The starting design is a nanobody that lies against a largely helical surface of its target, a hemerythrin family protein from an Omnitrophica bacterium.

Target sequence: MDKLLWDEEAYATGFDTIDQQHKKLFEFINELGDNIETEQAQEEIEAYLAFLNDYIKNHFGQEENCMAANHCPFAQKNCDAHNKFIRAYENFTDRFRSGDGSMDLAVELHTMLRNWTVHHICRIDSHMRECYTDWTFADAAS

Starting nanobody: QVQLVESGGGLVQAGGSLRLSCAASGSIFNVKLLGWYRQAPGKQRELVAAIFLEDYIFYADSVKGRFTLSRDNAKNTVYLQMNSLKPEDTAVYYCNVRLSRSYWGQGTQVTVSS

The predicted pose of the binder on its target:
Amino acid sequence: MDKLLWDEEAYATGFDTIDQQHKKLFEFINELGDNIETEQAQEEIEAYLAFLNDYIKNHFGQEENCMAANHCPFAQKNCDAHNKFIRAYENFTDRFRSGDGSMDLAVELHTMLRNWTVHHICRIDSHMRECYTDWTFADAAS
Amino acid sequence: QVQLVESGGGLVQAGGSLRLSCAASGSIFNVKLLGWYRQAPGKQRELVAAIFLEDYIFYADSVKGRFTLSRDNAKNTVYLQMNSLKPEDTAVYYCNVRLSRSYWGQGTQVTVSS
């Protein structure tokens, strides 16, 4: 499976903690792809999916807190996107656990996760740097 | 080739504590997962706690706040401190290390009596 590669120009938010978490998320998504390609046992893939769910939820929480603290105007849009993704993710993992551990489902989940993550970072998260410099001053003035 | 030896299991009363150790006897490079699974009688083996990609520590919901994972890199050893033990924690605990493949120890029995 194709590896996600970090591109500072395309993905950086300007918040070091968030950017480090995004880089780690890329590593975790790439490792999931390796688990699927090497046909790891279903219990090991399920464990990885549970860990990844936990990581993503913690990351979403920290990102949402960061946006709220900086009064980002897209904070609600981001929260809504996060909630929709978590529901889709958990629906897929439930289907994987209830099936015979189909690798087709695992590939589908990996594809969804990879595509959503890149799209979300590029369209929403990368604009966080604008909150730090422009919108914080604007909010204080109004 | 990595060999894993668990120790520290035993019988303990509910509310008690145990510390499990897992000593690796082989070279460990590019560790993708380092941690503990458990298997209760008649159940599937489940992940309890692990370090993923040398950075993120995961705990199963059933053990959060009671169990602590740690490691000593100089000794190639991973530890599981288990506090406030419950009868539901009774299981065989297995050390797991993942490189290009998974390595498993023989397991250590933990029995929690009420």

Every structure and outcome here comes from computation, not from measurement. Numbering runs sequentially along each chain rather than following an antibody scheme.

The binder's CDR2 loop covers an aromatic patch formed by target F28, Y48, F51 and Y55. Binder K32 in CDR1 and R98 in CDR3 form salt bridges with target E31, while the framework rests against target E43, E44 and A47. Each variant carries mutations in the binder and is compared with its parent, the best design so far.

What happens with K to I at position 32, F to S at position 52, Y to F at position 56 and S to Q at position 102?

In the parent, K32 pairs with target E31, F52 and Y56 cover the aromatic patch, and S102 hydrogen-bonds to target E44. The combination is predicted to be very damaging. No reliable binding arrangement emerges, perhaps because a salt bridge and a packing ring disappear together.

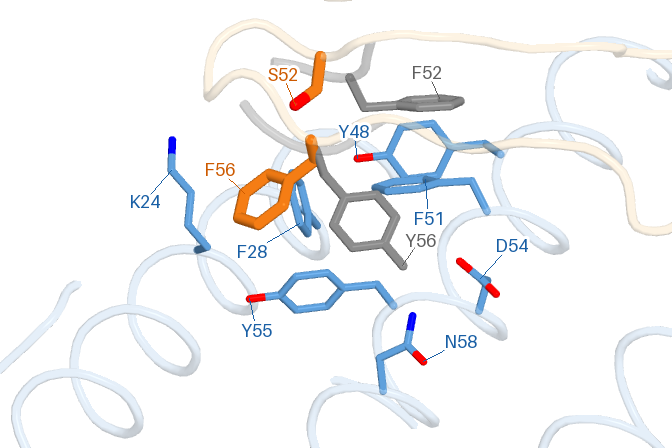
Y to F at position 56 and F to S at position 52, overlaid on the parent's pose near target Y48, F51 and Y55, with old side chains gray, new ones orange and target residues blue. In every panel, a dashed line is a polar contact in that particular model; some don't hold up in repeat predictions, and the text doesn't count them.

How about F to V at position 58, S to T at position 100 and S to H at position 102?

F58 in CDR2 lies against target A50, F51 and D54; in CDR3, S100 has no steady partner and S102 bonds to target E44. These mutations are predicted to be tolerated, without gain, so the parent stays. V58 keeps target A50 and F51, and H102 both bonds to and presses against E44. Contacts gained with target E44 and E46 may offset losses elsewhere, including the salt bridge to E43.

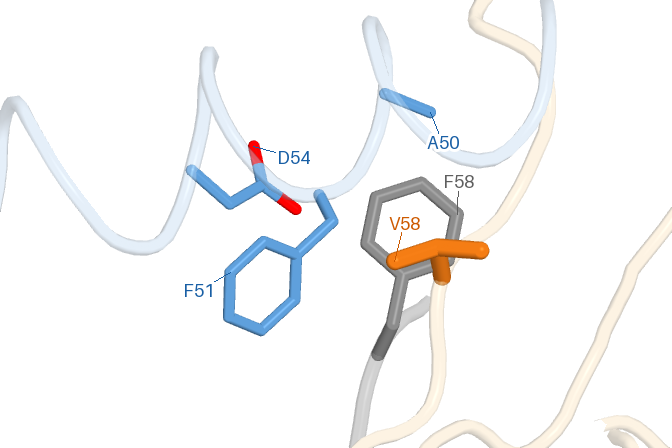
F to V at position 58, beside target A50, F51 and D54.

What follows from K to R at position 32, F to K at position 52, N to Q at position 96 and R to S at position 98?

K32 and R98 share target E31, F52 meets target Y48 and F51, and N96 grazes target E44. The modelled interface deteriorates sharply, leaving the binder's placement uncertain. A charge on the aromatic patch and the loss of R98 are both plausible causes.

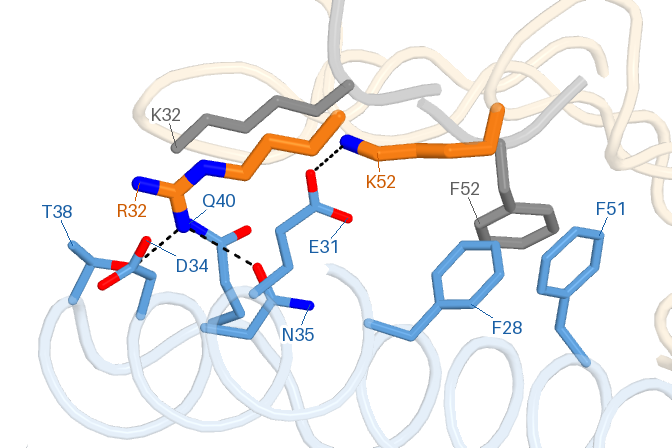
F to K at position 52 and K to R at position 32, with target E31, D34 and F51.

And K to R at position 32, L to S at position 53, D to N at position 55 and Y to R at position 56?

K32 and D55 form salt bridges with target E31 and K24, respectively, while L53 and Y56 both touch target F28. This set is predicted to destabilize the complex greatly. Its contacts cannot be assigned, but polar replacements for L53 and Y56 probably cover the patch poorly.

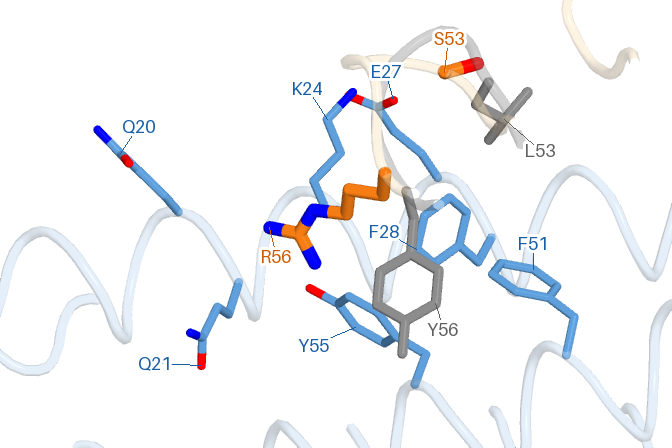
Y to R at position 56 and L to S at position 53, overlaid on the parent's pose near target E27, F28 and F51.

What does D to S at position 55 do alone?

D55 in CDR2 touches target K24 and forms a salt bridge with it. The mutation is predicted to be advantageous, and this variant becomes the parent. S55 still touches K24, without the charge pairing. An exposed salt bridge can be worth little, and removing a negative charge may suit this acid-rich surface.

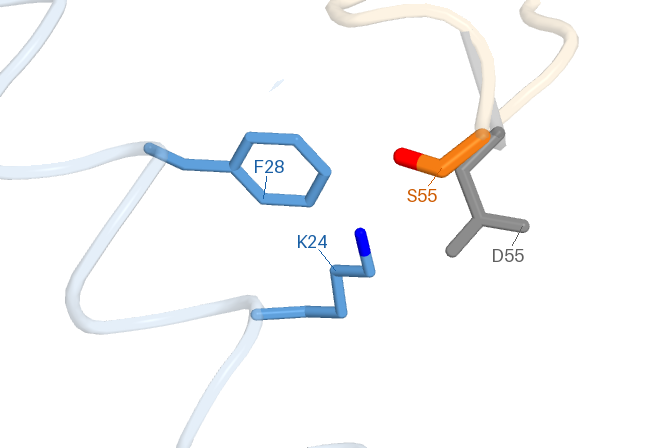
D to S at position 55, beside target K24 and F28.

What comes of Y to S at position 56, F to G at position 58 and R to L at position 98?

Both rings contact target F51 and D54, and R98 hydrogen-bonds to target N35, T38 and Q40. Severe damage is predicted, with no trustworthy placement of the binder. Removing two rings and a versatile hydrogen-bond donor likely weakens separate parts of the interface at once.

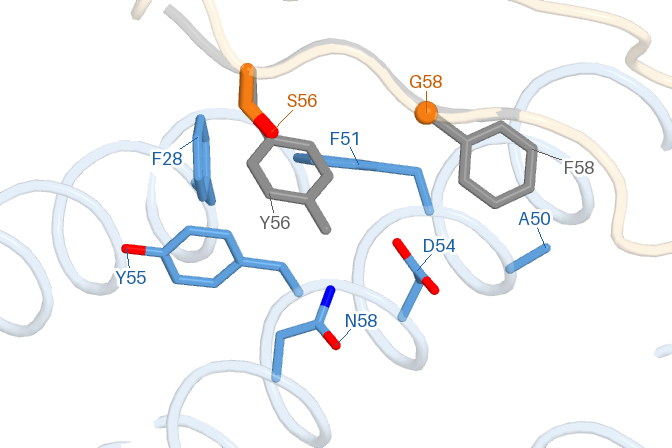
Y to S at position 56 and F to G at position 58, overlaid on the parent's pose near target F51, D54 and Y55.

How does S to G at position 100 fare?

S100 makes no lasting contact with the target. The modelled interface is essentially unchanged, and the parent is kept. G100 also lacks a partner, which probably explains the indifference, although nearby S102 gains a hydrogen bond to target Q40.

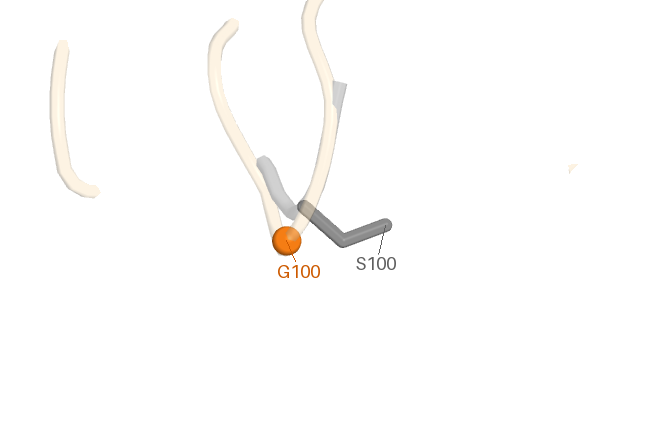
S to G at position 100, with no target residue close enough to draw.

What about K to P at position 32, L to K at position 53, F to M at position 58 and N to I at position 96?

K32 and L53 meet target E31, F58 lies on target A50, F51 and D54, and N96 brushes target E44. The variant is predicted to be strongly destabilizing, and it finds no convincing fit. Proline may distort CDR1 as well as removing its salt bridge, while CDR2 packing may also suffer.

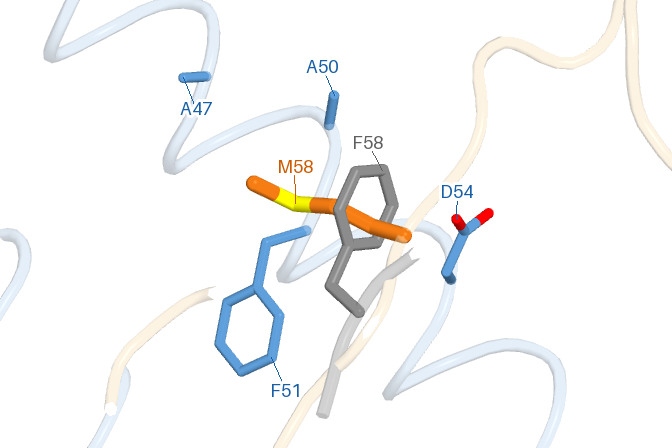
F to M at position 58, with target A47, A50, F51 and D54.

What is the effect of K to R at position 32, F to M at position 52, S to D at position 55 and Y to H at position 56?

K32 pairs with target E31, S55 touches target K24, and F52 and Y56 share target F51. Here the modelled interface deteriorates badly, and no dependable contacts can be read. Restoring aspartate reverses an earlier gain, and methionine lacks the flat face of F52, but the individual effects cannot be separated.

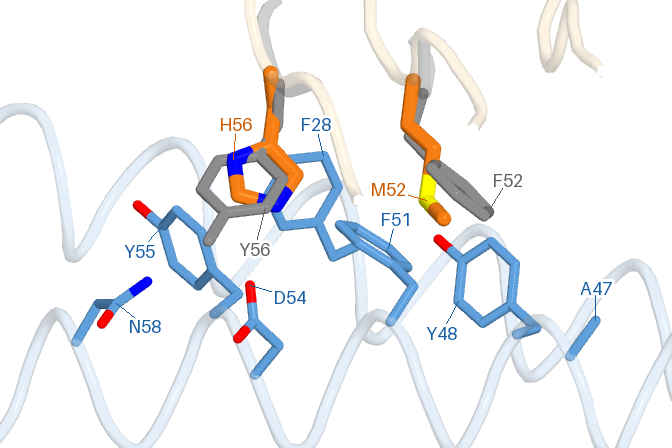
Y to H at position 56 and F to M at position 52, overlaid on the parent's pose near target Y48, F51 and Y55.

How does CDR2 respond to F to H at position 52, L to F at position 53 and Y to F at position 56?

F52 sits on target Y48 and F51, L53 on target E27, F28 and E31, and Y56 hydrogen-bonds to target D54 and N58. The trio is predicted to be highly damaging, and the binding geometry is unresolved. Rings alone seem insufficient: histidine may be too polar at 52, or phenylalanine too bulky at 53.

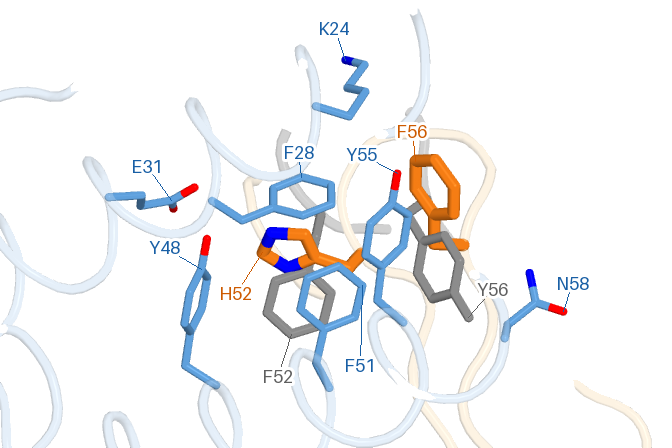
Y to F at position 56 and F to H at position 52, with target F28, Y48 and F51.

What results from F to L at position 52, S to R at position 55 and F to Q at position 58?

The two phenylalanines share target F51, and S55 touches target K24. The modelled interface deteriorates. The binder adopts a different pose, with L52 on target A47, Y48 and F51, R55 paired with target E31, and Q58 bonded to the backbone of target F51 and Y55. These contacts apparently fail to replace the aromatic packing.

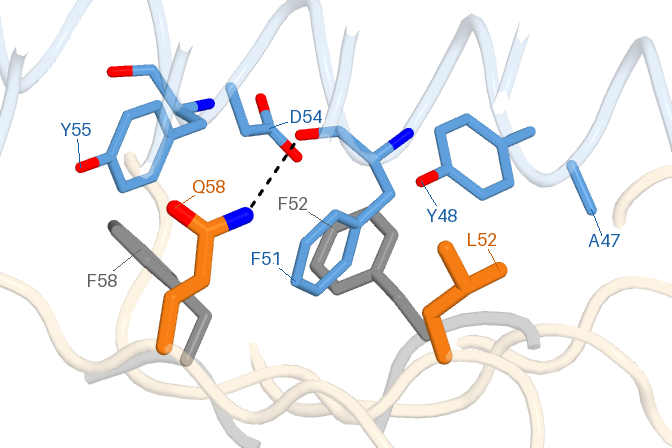
F to Q at position 58 and F to L at position 52 near target Y48, F51 and Y55, with the parent overlaid on the variant's pose.

And K to F at position 32, Y to L at position 56 and R to L at position 98?

All three make polar contacts: K32 with target E31, Y56 with target D54 and N58, and R98 with target N35, T38 and Q40. The mutations are predicted to destabilize the complex severely. No clear docking position emerges, plausibly because hydrocarbon side chains cannot satisfy those polar partners.

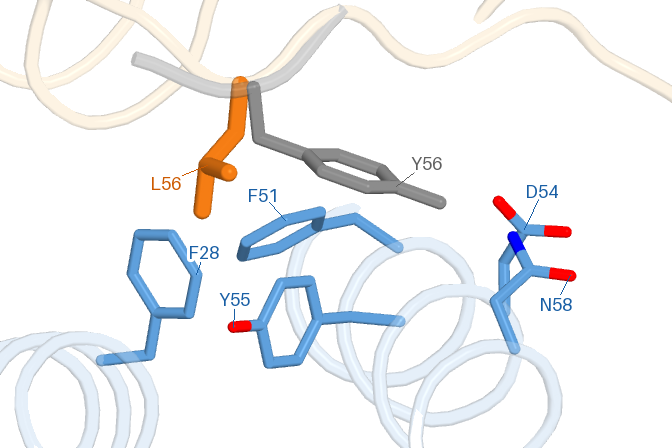
Y to L at position 56, overlaid on the parent's pose near target F51, D54 and N58.

What happens with F to Y at position 52, Y to H at position 56, L to E at position 99 and S to N at position 100?

F52 and Y56 lie on the aromatic patch, whereas L99 and S100 in CDR3 have no steady partners. The modelled interface improves, and all four mutations pass into the new parent. Y52 keeps target Y48 and F51, while H56 meets target F28 and F51 without the former hydrogen bonds. E99 stays free and N100 skims target T38 and Q40. Elsewhere, K32 gains a salt bridge to target D34, and S102 a hydrogen bond to target Q40. Preserved ring packing plus these links may explain the gain, though no single mutation can be credited.

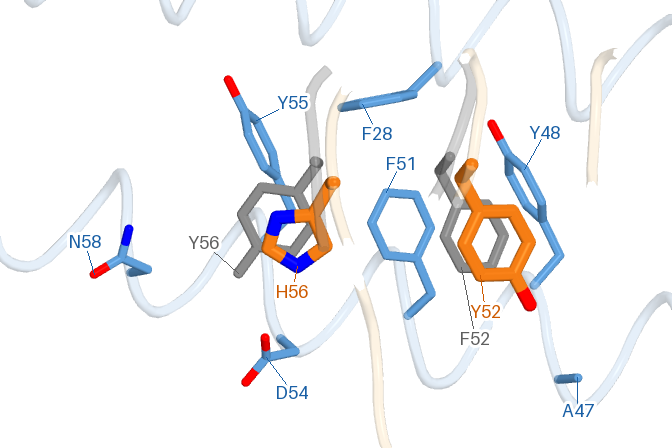
Y to H at position 56 and F to Y at position 52, with target F28, Y48 and F51.

How about Y to V at position 52, L to R at position 53, S to L at position 55 and H to G at position 56?

Y52, L53 and H56 together cover target F28, Y48 and F51, with S55 lightly touching target K24 and F28. The change is predicted to be very damaging. The binder cannot be placed reliably, probably because CDR2 loses much of its packing surface.

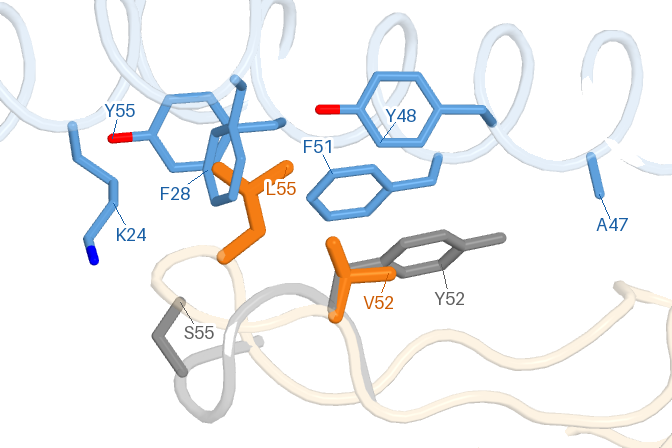
Y to V at position 52 and S to L at position 55, overlaid on the parent's pose near target K24, Y48 and F51.

What follows from Y to V at position 52, N to R at position 100 and S to A at position 102?

Y52 rests on target Y48 and F51, N100 grazes target T38 and Q40, and S102 bonds to target Q40 and E44. The modelled interface deteriorates steeply. V52 still reaches the patch and R100 brushes target T38, but A102 cannot make serine's hydrogen bonds. Salt bridges to target E31, D34 and E43 also vanish, losses that seem to outweigh new contacts with target K24 and E44.

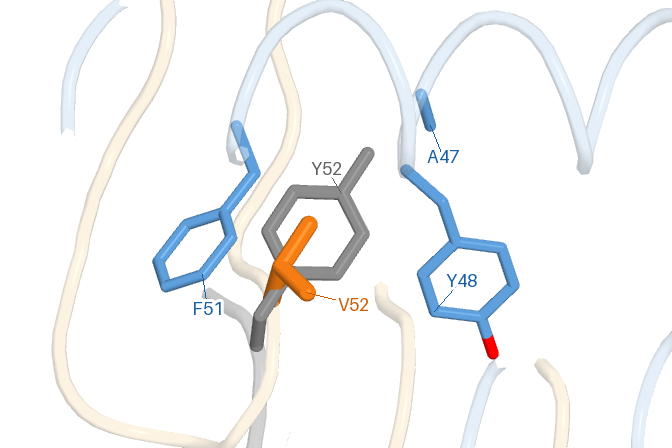
Y to V at position 52, beside target A47, Y48 and F51.

What comes of Y to R at position 52, S to T at position 55 and S to G at position 102?

Y52 covers target Y48 and F51, S55 lies near target K24, and S102 bonds to target Q40 and E44. A large destabilization is predicted, with the binder's orientation left in doubt. Arginine may be a poor match for the aromatic patch, and glycine offers no hydroxyl.

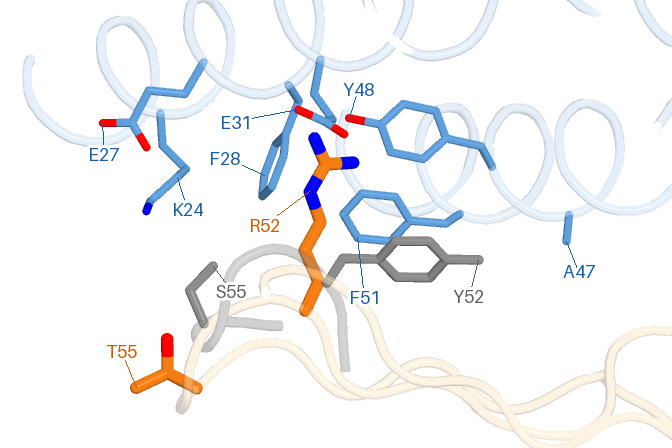
Y to R at position 52 and S to T at position 55, overlaid on the parent's pose near target K24, Y48 and F51.

What about I to L at position 28, F to S at position 29 and I to T at position 57?

Binder I28 and F29 in CDR1 and I57 in CDR2 have no steady target contacts. The mutations are predicted to stabilize the complex, and this variant becomes the parent. The replacements make no steady contacts either, so direct interactions do not explain the gain; an effect on loop shape is possible.

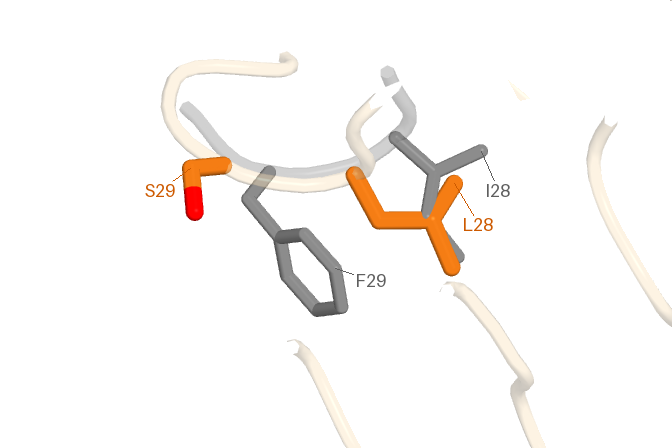
I to L at position 28 and F to S at position 29, with no target residue close enough to draw.

What results from Y to D at position 52, S to Y at position 55 and S to K at position 102?

Y52 still lies on target Y48 and F51, S55 brushes target K24 and F28, and S102 bonds to target Q40 and E44. This variant is predicted to be severely damaging and yields no credible arrangement. A short, charged aspartate against the aromatic patch is a likely contributor.

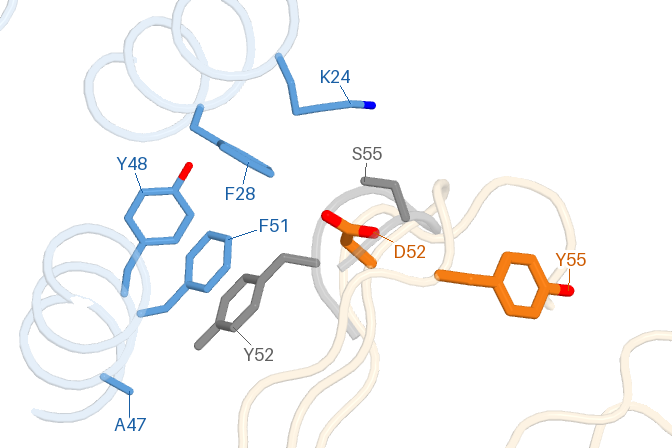
Y to D at position 52 and S to Y at position 55, overlaid on the parent's pose near target F28, Y48 and F51.

Which design comes out best?

It combines D to S at position 55 with the set that introduces Y52, H56, E99 and N100 and the set that introduces L28, S29 and T57. Its interface is confidently modelled and predicted to be far better than the starting one.

Final nanobody: QVQLVESGGGLVQAGGSLRLSCAASGSLSNVKLLGWYRQAPGKQRELVAAIYLESHTFYADSVKGRFTLSRDNAKNTVYLQMNSLKPEDTAVYYCNVRENRSYWGQGTQVTVSS

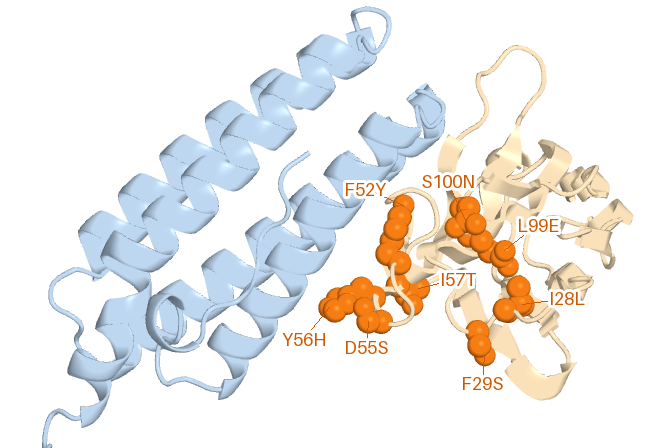
The whole final complex, with the target pale blue, the binder pale orange and side chains that differ from the start as orange spheres.

What does this target want from a binder?

The predictions favor a CDR2 that covers the aromatic patch, with phenylalanine or tyrosine at binder position 52, leucine at 53, tyrosine or histidine at 56, and phenylalanine at 58, where valine is tolerated in one combination. Serine is preferred to aspartate at 55. On the polar side, they favor binder K32 against target E31 and D34, R98 reaching target E31, N35, T38 and Q40, and a residue at 102 that hydrogen-bonds to target E44. Framework R45, L47 and W104 add support, while position 100 appears permissive.

The predictions argue against small or charged residues at 52, stripping rings from CDR2, and giving up the basic residues at 32 and 98. Most of this evidence comes from combined mutations, so it supports the overall pattern more firmly than any single substitution.